The starting design was an antibody Fv modelled against large ribosomal subunit protein uL23 of Acidithiobacillus ferrooxidans, which it met through its heavy chain, chiefly CDR-H2.

Target sequence: MNAERKYLVLLAPVISEKSTMVQQQANQFVFKVARDATKREIRSAVEKLFEVQVLSVQTCNYLGKEKRVGRHVGRRSSWKKAYVRLAEGSSIDYGVA

Starting design: VH: EVQLQQSGPGLVKPSQTLSLTCAISGDSISSTENRWNWIRQSPSRGLEWLGRTFYIKQWFNDYAVSVKSRITINPDTSKNQFSLQLNSVTPEDTAVYYCARAQLPEDSDSSRRQFQVWGQGTMVTVSS VL: QAVVTQPASVSGSPGQSITISCTGTSSDVRGFNYVSWYQQHPGKAPKLIIYEATKRPSGISYRFSGSKSGNTASLTISGLQAEDEANYYCSSGRGGGSFGGGTKVTVL

Here is the predicted structure of the unmutated complex.
Amino acid sequence: MNAERKYLVLLAPVISEKSTMVQQQANQFVFKVARDATKREIRSAVEKLFEVQVLSVQTCNYLGKEKRVGRHVGRRSSWKKAYVRLAEGSSIDYGVA
Amino acid sequence: EVQLQQSGPGLVKPSQTLSLTCAISGDSISSTENRWNWIRQSPSRGLEWLGRTFYIKQWFNDYAVSVKSRITINPDTSKNQFSLQLNSVTPEDTAVYYCARAQLPEDSDSSRRQFQVWGQGTMVTVSS
Amino acid sequence: QAVVTQPASVSGSPGQSITISCTGTSSDVRGFNYVSWYQQHPGKAPKLIIYEATKRPSGISYRFSGSKSGNTASLTISGLQAEDEANYYCSSGRGGGSFGGGTKVTVL
């Protein structure tokens, strides 16, 4: 995977009560990722950018929510969520700048 | 040429907060390949990595387990600096503190910490 | 949390070669592909001399070479000189960063 691709695969962390719980209980971190991202690409991007060892990657596709524009009904873009489990002793923490 | 210049008090009382600043010249704190670290050195524990901050579309931190409950590392993009705050210090926190830059290698196949540029060091004594 | 160990001291005469070992106790040897070595003279910050177990940064003498086998990394200083007298630290590239205890090199 080239250097540019690894910055395009990981879109944003998913921060919620549920994702915080998963982080504490299973050392799993949740990311919004590119729709075309493979598990191999996600693993590689996380390992290289955060300098951690990834044990497993699981993905879940989400259907975009319906939206209404005037008299038309459309749908927001689908997105992919990745659950990334890290080896013991590795962690990712979201900073505040 | 990248240089790191440290500042902050060298004496801190027990139970108070240790605060240090590392100013960066010759590079941007927001550069996505850079990792901004704090490392300390004491006779009893040798070199000890404390944590880092870095920017990938947003700021992230990574803290050593031994200090995670007490440490904060903050970037300051307007001053091109980053800070260390260590709360509730004890004499065991007496050490020389270094800031250091680690840069992601061009080789895409590695996950590592290599500290290419170091600050000059700040001796911090925790004493009454 | 990976632990790495180094000998406390190594000595040699000018012109000799010396070797410093850095041994991990972790069952996962992947981290040892990325061992770094640092030289530190008294009163100064550490200086990176080897990265990725075998590579030298620009400006580092060819007299410094690194190698690895299994969970052991080695730093060799050939043609030992007075200015090589310093402390040398290895660092594993895993977890929260693990430094060896350091090795004092004495030039006799």

Binder residues are prefixed H: (heavy) or L: (light) and numbered sequentially along each chain; unprefixed residues belong to the target. All structures and binding outcomes were computed, not measured.

H:Phe60 lay against Phe50, Ile92 and Tyr94, with H:Phe54 also on Phe50, H:Ile56 on Tyr7 and Leu49, and H:Thr32 on Tyr7. H:Trp59 and H:Asn61 formed main-chain hydrogen bonds with Gly95 and Asp93. H:Arg35, H:Arg52 and H:Lys57 hydrogen-bonded to the target backbone, and H:Arg52 also formed a salt bridge with Glu51.

For the H:Phe54Leu/H:Asp109Arg variant, predicted affinity held roughly steady, and the starting design remained the baseline. Leucine met Phe50 as phenylalanine had, suggesting that this contact did not require a ring. Position H:109 only grazed Lys48 with either charge. Elsewhere, H:Ile56 traded Tyr7 for Phe50, and H:Lys68 gained a salt bridge with Asp93.

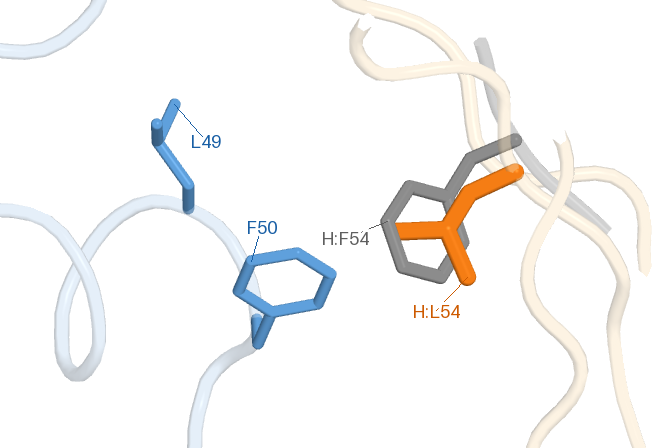
H:Phe54Leu beside Leu49 and Phe50, with the old side chain gray, the new one orange and target residues blue. Dashes in these pictures mark polar contacts in a single prediction; only those that persist from model to model count as bonds in the text.

H:Phe60His with H:Ser108Asp, versus the baseline, was predicted to be far weaker. The variant could not be placed reliably on the target. Histidine may have been too polar for Phe50, Ile92 and Tyr94, although the change at H:108, whose backbone had bonded to Lys48, could also have contributed.

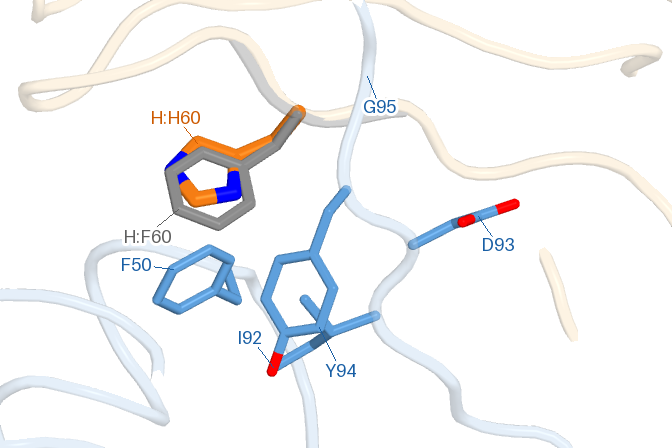
H:Phe60His laid onto the earlier pose, near Phe50, Ile92 and Tyr94.

The H:Phe54Leu/H:Arg113Val variant, set against the baseline, was modelled as a roughly equivalent binder and was not kept. Leucine again preserved the Phe50 contact, while valine gave up a marginal approach to Glu51. New contacts from H:Ile56 to Phe50 and from L:Arg94 to Glu51 and Val52 brought no evident net benefit.

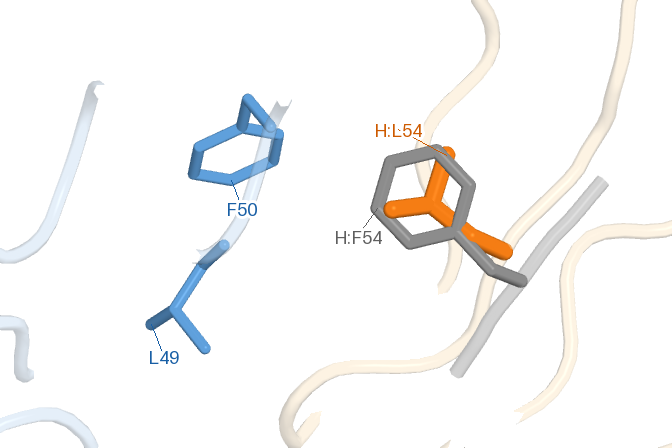
H:Phe54Leu with Leu49 and Phe50.

For the H:Phe60Asn/L:Gly96Ser variant, predicted affinity declined sharply. No dependable binding arrangement emerged. Because L:Gly96 had made no lasting contact, the likelier cause was the replacement of a large hydrophobic ring with a small polar amide.

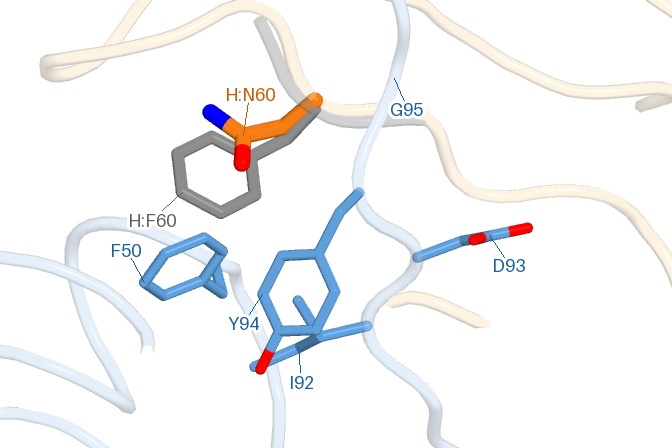
H:Phe60Asn superimposed on the earlier pose, near Phe50, Ile92 and Tyr94.

H:Thr32Tyr with H:Leu104Thr, versus the baseline, was computed to be about equivalent and was not adopted. Tyrosine rested on the helical Tyr7 as threonine had, and H:104 exchanged a contact with Glu51 for one with Lys48.

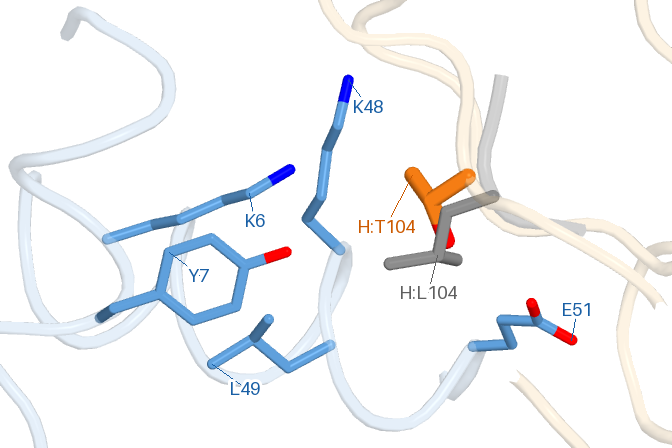
H:Leu104Thr among Tyr7, Lys48, Leu49 and Glu51.

The H:Thr32Val/L:Gly95Ser variant was predicted to be a binder comparable to the baseline, which stayed in place. Valine also contacted Tyr7, so H:32 appeared tolerant of both size and polarity. The serine merely brushed Glu51, while H:Lys57 gained Leu11 and H:Ile56 lost Tyr7.

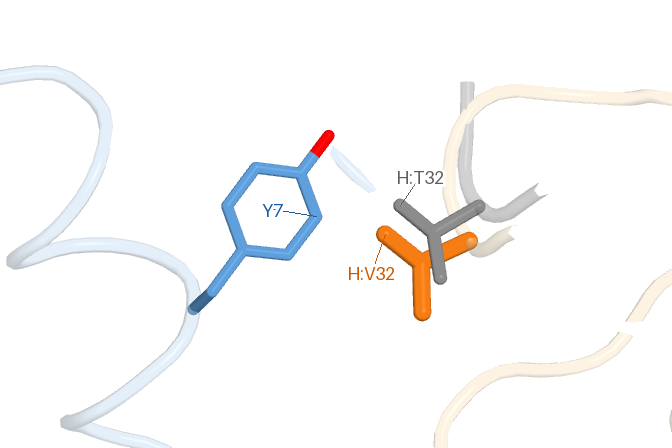
H:Thr32Val beside Tyr7.

For the H:Gln58Asp/L:Gly96Arg variant, predicted affinity improved, and both mutations entered the baseline. Aspartate kept the contact with Pro13, and the long arginine side chain let CDR-L3 hydrogen-bond to Ser91 in a loop that glycine had not engaged. H:Lys68 also paired with Asp93, H:Lys57 met Leu11, and H:Ile56 moved from Tyr7 to Phe50. Those secondary changes had all appeared in neutral variants, making the Ser91 bond a plausible contributor, though neither mutation was tested alone.

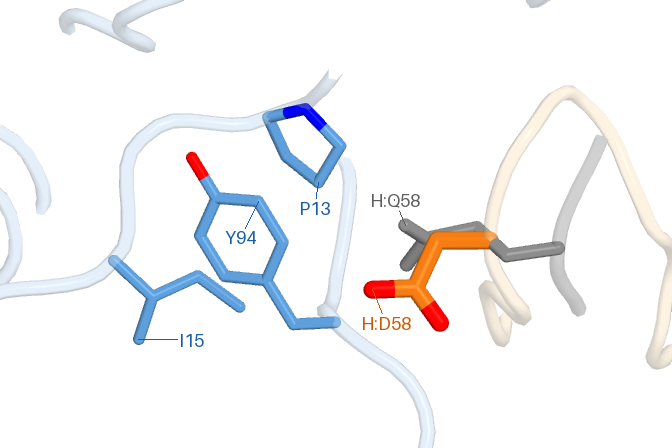
H:Gln58Asp with Pro13, Ile15 and Tyr94.

H:Arg35Asn with H:Ser111Arg, versus this baseline, was modelled as weaker. Asparagine, presumably too short, lost the hydrogen bond to the Leu49 backbone, and the new arginine found no stable partner where serine had skimmed Glu47 and Glu51. The pose shifted: H:Arg52 moved its backbone bond from Phe50 to Leu49 and lost its Glu51 salt bridge, while H:Ile56 returned from Phe50 to Tyr7. H:Arg35 may therefore have helped hold the neighbouring contacts in register.

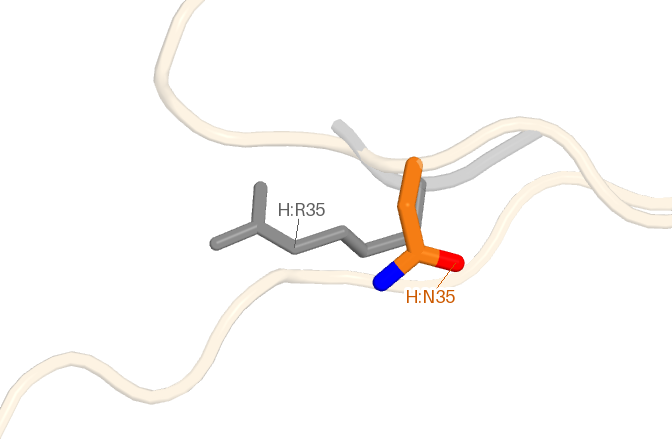
H:Arg35Asn with the old binder laid onto the new pose and no target residue close enough to draw.

The H:Asp107Leu/H:Ser110Gly variant, set against the baseline, was predicted to be a stronger binder and replaced it. Neither CDR-H3 position touched the target consistently before or after, and the only gain was a hydrogen bond from framework H:Lys68 to Ser91. Contacts at the mutated sites did not explain the result; altered loop conformation was one possibility.

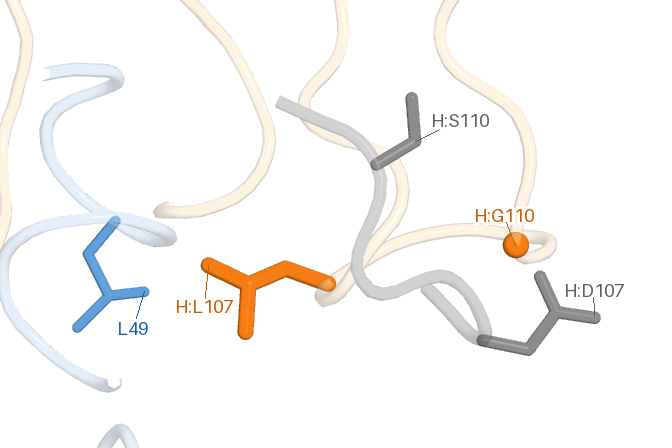
H:Asp107Leu and H:Ser110Gly with Leu49, the old binder laid onto the new pose.

For the H:Arg35Tyr/H:Ile56Phe variant, computed affinity fell steeply. Tyrosine retained the bond to the Leu49 backbone but removed a positive charge. Phenylalanine contacted Tyr7, Leu10 and Leu49, where isoleucine had met Leu49 and Phe50, and H:Trp59 gained Ala97. These contacts did not account for so large a loss, although the missing charge or a poor fit of the rings might have.

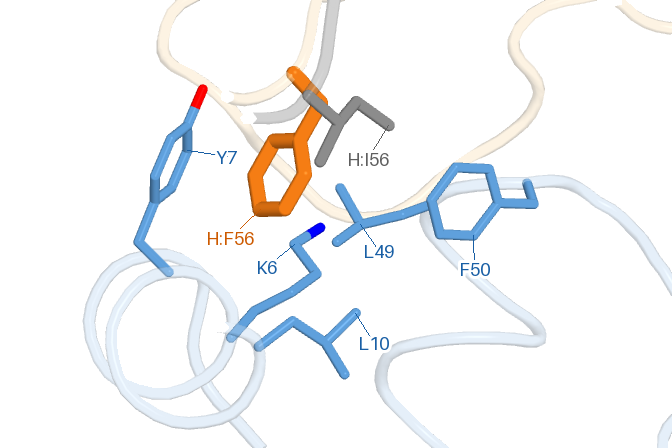
H:Ile56Phe among Tyr7, Leu10, Leu49 and Phe50.

H:Phe60Leu with H:Leu104Phe, versus the baseline, was predicted to be much weaker. Its position on the target was left uncertain. In the baseline, H:Phe60 was surrounded by Pro13, Phe31, Phe50, Ile92 and Tyr94, and leucine may have underfilled this aromatic-rich pocket despite being hydrophobic. Added bulk at H:104, which had rested on Leu49, was another possible cause.

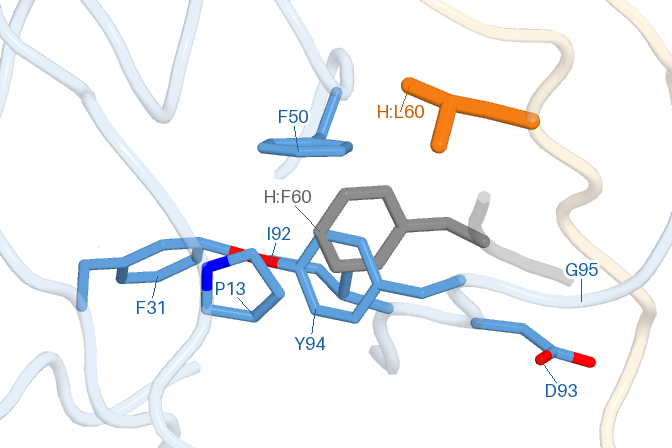
H:Phe60Leu among Pro13, Phe31, Phe50, Ile92 and Tyr94.

The H:Phe60Tyr/L:Arg94Asn variant, set against the baseline, was modelled as a weaker binder. Tyrosine kept Phe50, Ile92 and Tyr94 but lost the strand residues Pro13 and Phe31, perhaps because its hydroxyl was ill suited to that nonpolar surface. A faint contact between L:94 and Glu51 disappeared, as did the bond from H:Lys68 to Ser91. New contacts from H:Ile56 and H:Leu107 to Tyr7 did not compensate.

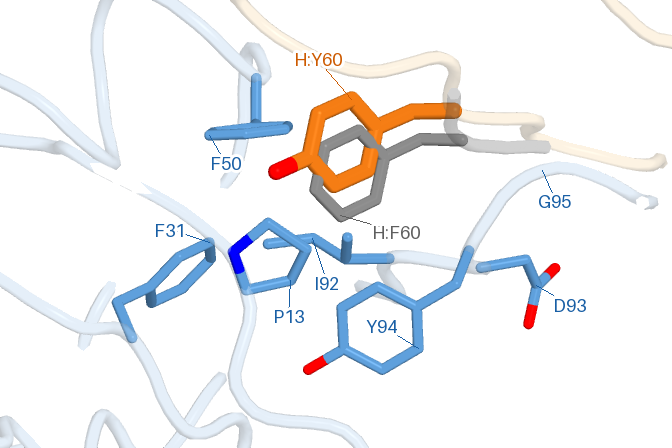
H:Phe60Tyr among Pro13, Phe31, Phe50, Ile92 and Tyr94.

For the H:Lys57Met/L:Arg96Phe variant, predicted affinity declined. Methionine lay along Leu10, Leu11, Ala12, Pro13 and Phe31 but could not replace the hydrogen bonds from lysine to the Tyr7 and Leu10 backbone. Phenylalanine likewise lost the arginine's bond to the Gly89 backbone and only grazed Glu51. Broader nonpolar contact apparently did not repay the loss of these hydrogen-bond donors.

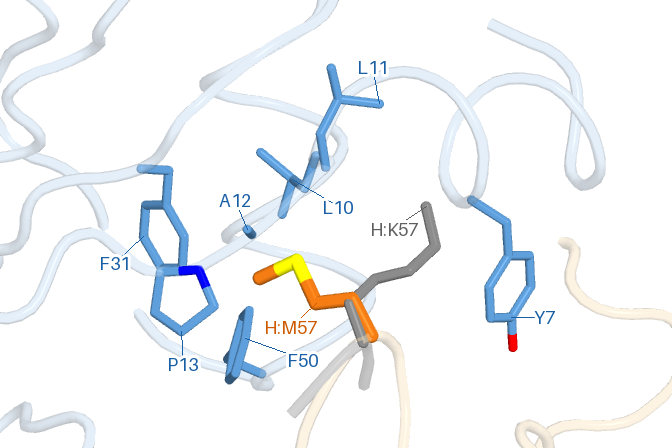
H:Lys57Met with Tyr7, Leu10, Leu11, Ala12, Pro13 and Phe31.

H:Ser31Asn with H:Pro105Arg, versus the baseline, was computed to be stronger, and both mutations were carried forward. Neither position held a persistent contact before or after. However, H:Leu104 gained Lys48, and H:Glu106 gained Ala3 and a salt bridge with Lys48. Since these residues flanked H:105, removing the rigid proline may have let CDR-H3 settle against the target helices, although a contribution from H:Ser31Asn could not be excluded.

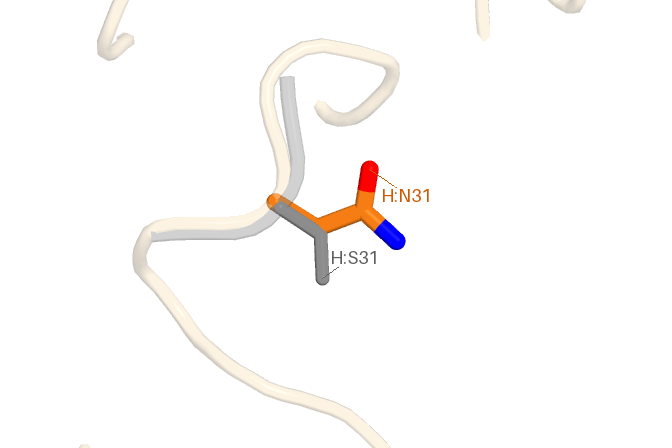
H:Ser31Asn, with no target residue near enough to draw.

The H:Leu104Gly/L:Arg96Ile variant, set against the new baseline, was predicted to be a far weaker binder. It yielded no trustworthy complex. Glycine removed the side chain that had covered Lys48 and Leu49, and isoleucine lacked the reach and polar groups with which arginine had bonded to Gly89 and Ser91. Either loss could have been responsible.

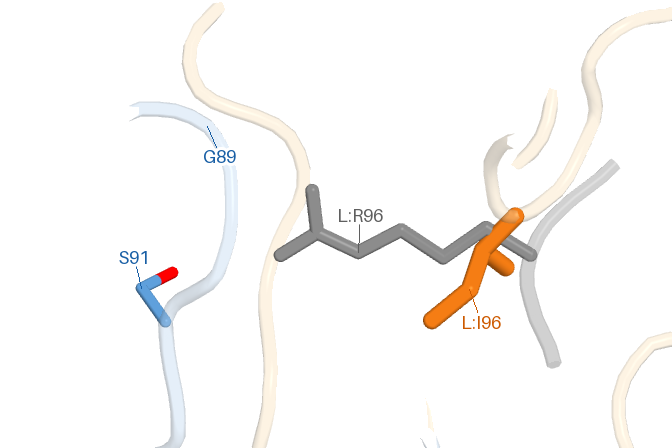
L:Arg96Ile laid onto the earlier pose, beside Gly89 and Ser91.

For the H:Glu106Tyr/L:Arg94Asn variant, modelled affinity dropped greatly. Glutamate had contacted Ala3 and Tyr7 and formed salt bridges with Lys6 and Lys48, whereas tyrosine made no sustained contact. H:Leu104 lost Lys48 and H:Leu107 lost Glu4 and Tyr7, although H:Thr32 and H:Ile56 gained interactions with Tyr7. L:94 gave up only glancing contacts with Glu51 and Val52, so loss of the charge pairing was the more probable cause.

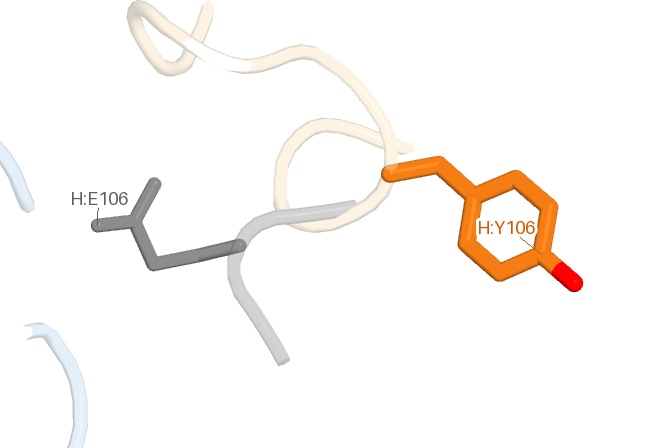
H:Glu106Tyr with the old binder laid onto the new pose and no target residue within drawing range.

H:Glu106Pro with H:Gly110Leu, versus the baseline, was predicted to be far weaker. No binding mode could be assigned with confidence. Proline removed the carboxylate that had paired with Lys6 and Lys48. H:Gly110 had no regular partner on the target, but both mutations would have restricted the backbone and may have distorted the loop.

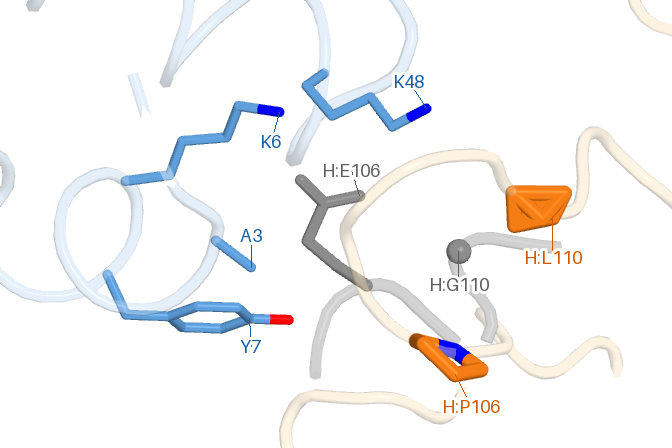
H:Glu106Pro and H:Gly110Leu laid onto the earlier pose, with Ala3, Lys6, Tyr7 and Lys48.

The best design overall carried H:Ser31Asn, H:Gln58Asp, H:Pro105Arg, H:Asp107Leu, H:Ser110Gly and L:Gly96Arg. Its interface was modelled with confidence, and it was predicted to bind far better than the starting design.

Final design: VH: EVQLQQSGPGLVKPSQTLSLTCAISGDSISNTENRWNWIRQSPSRGLEWLGRTFYIKDWFNDYAVSVKSRITINPDTSKNQFSLQLNSVTPEDTAVYYCARAQLRELSDGSRRQFQVWGQGTMVTVSS VL: QAVVTQPASVSGSPGQSITISCTGTSSDVRGFNYVSWYQQHPGKAPKLIIYEATKRPSGISYRFSGSKSGNTASLTISGLQAEDEANYYCSSGRGRGSFGGGTKVTVL

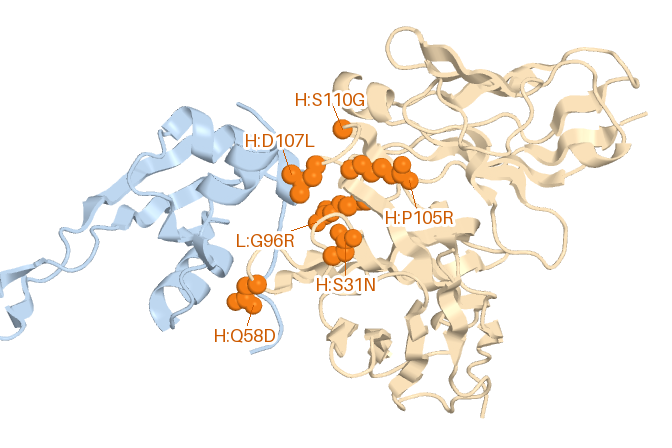
The final complex, with the target pale blue, the binder pale orange and side chains that differ from the start as orange spheres.

Because mutations were always paired, the preferences of individual positions remained inferences. The predictions favored a hydrophobic CDR-H2 centre, with phenylalanine at H:60 against Pro13, Phe31, Phe50, Ile92 and Tyr94, isoleucine at H:56, and phenylalanine or leucine at H:54, supported by main-chain bonds from H:59 and H:61. Around it they favored long, positively charged hydrogen-bond donors: H:Arg35 and H:Arg52 for Glu51 and the Leu49–Phe50 backbone, H:Lys57 for the Tyr7 and Leu10 backbone, H:Lys68 for Asp93, and L:Arg96 for Gly89 and Ser91. In CDR-H3 they favored glutamate at H:106, paired with Lys6 and Lys48, and leucines at H:104 and H:107 against the helices, in a loop with glycine at H:110 and no proline at H:105. They disfavored variants that put a smaller or more polar residue at H:60, replaced the basic side chains at H:35, H:57 or L:96, or removed the negative charge at H:106.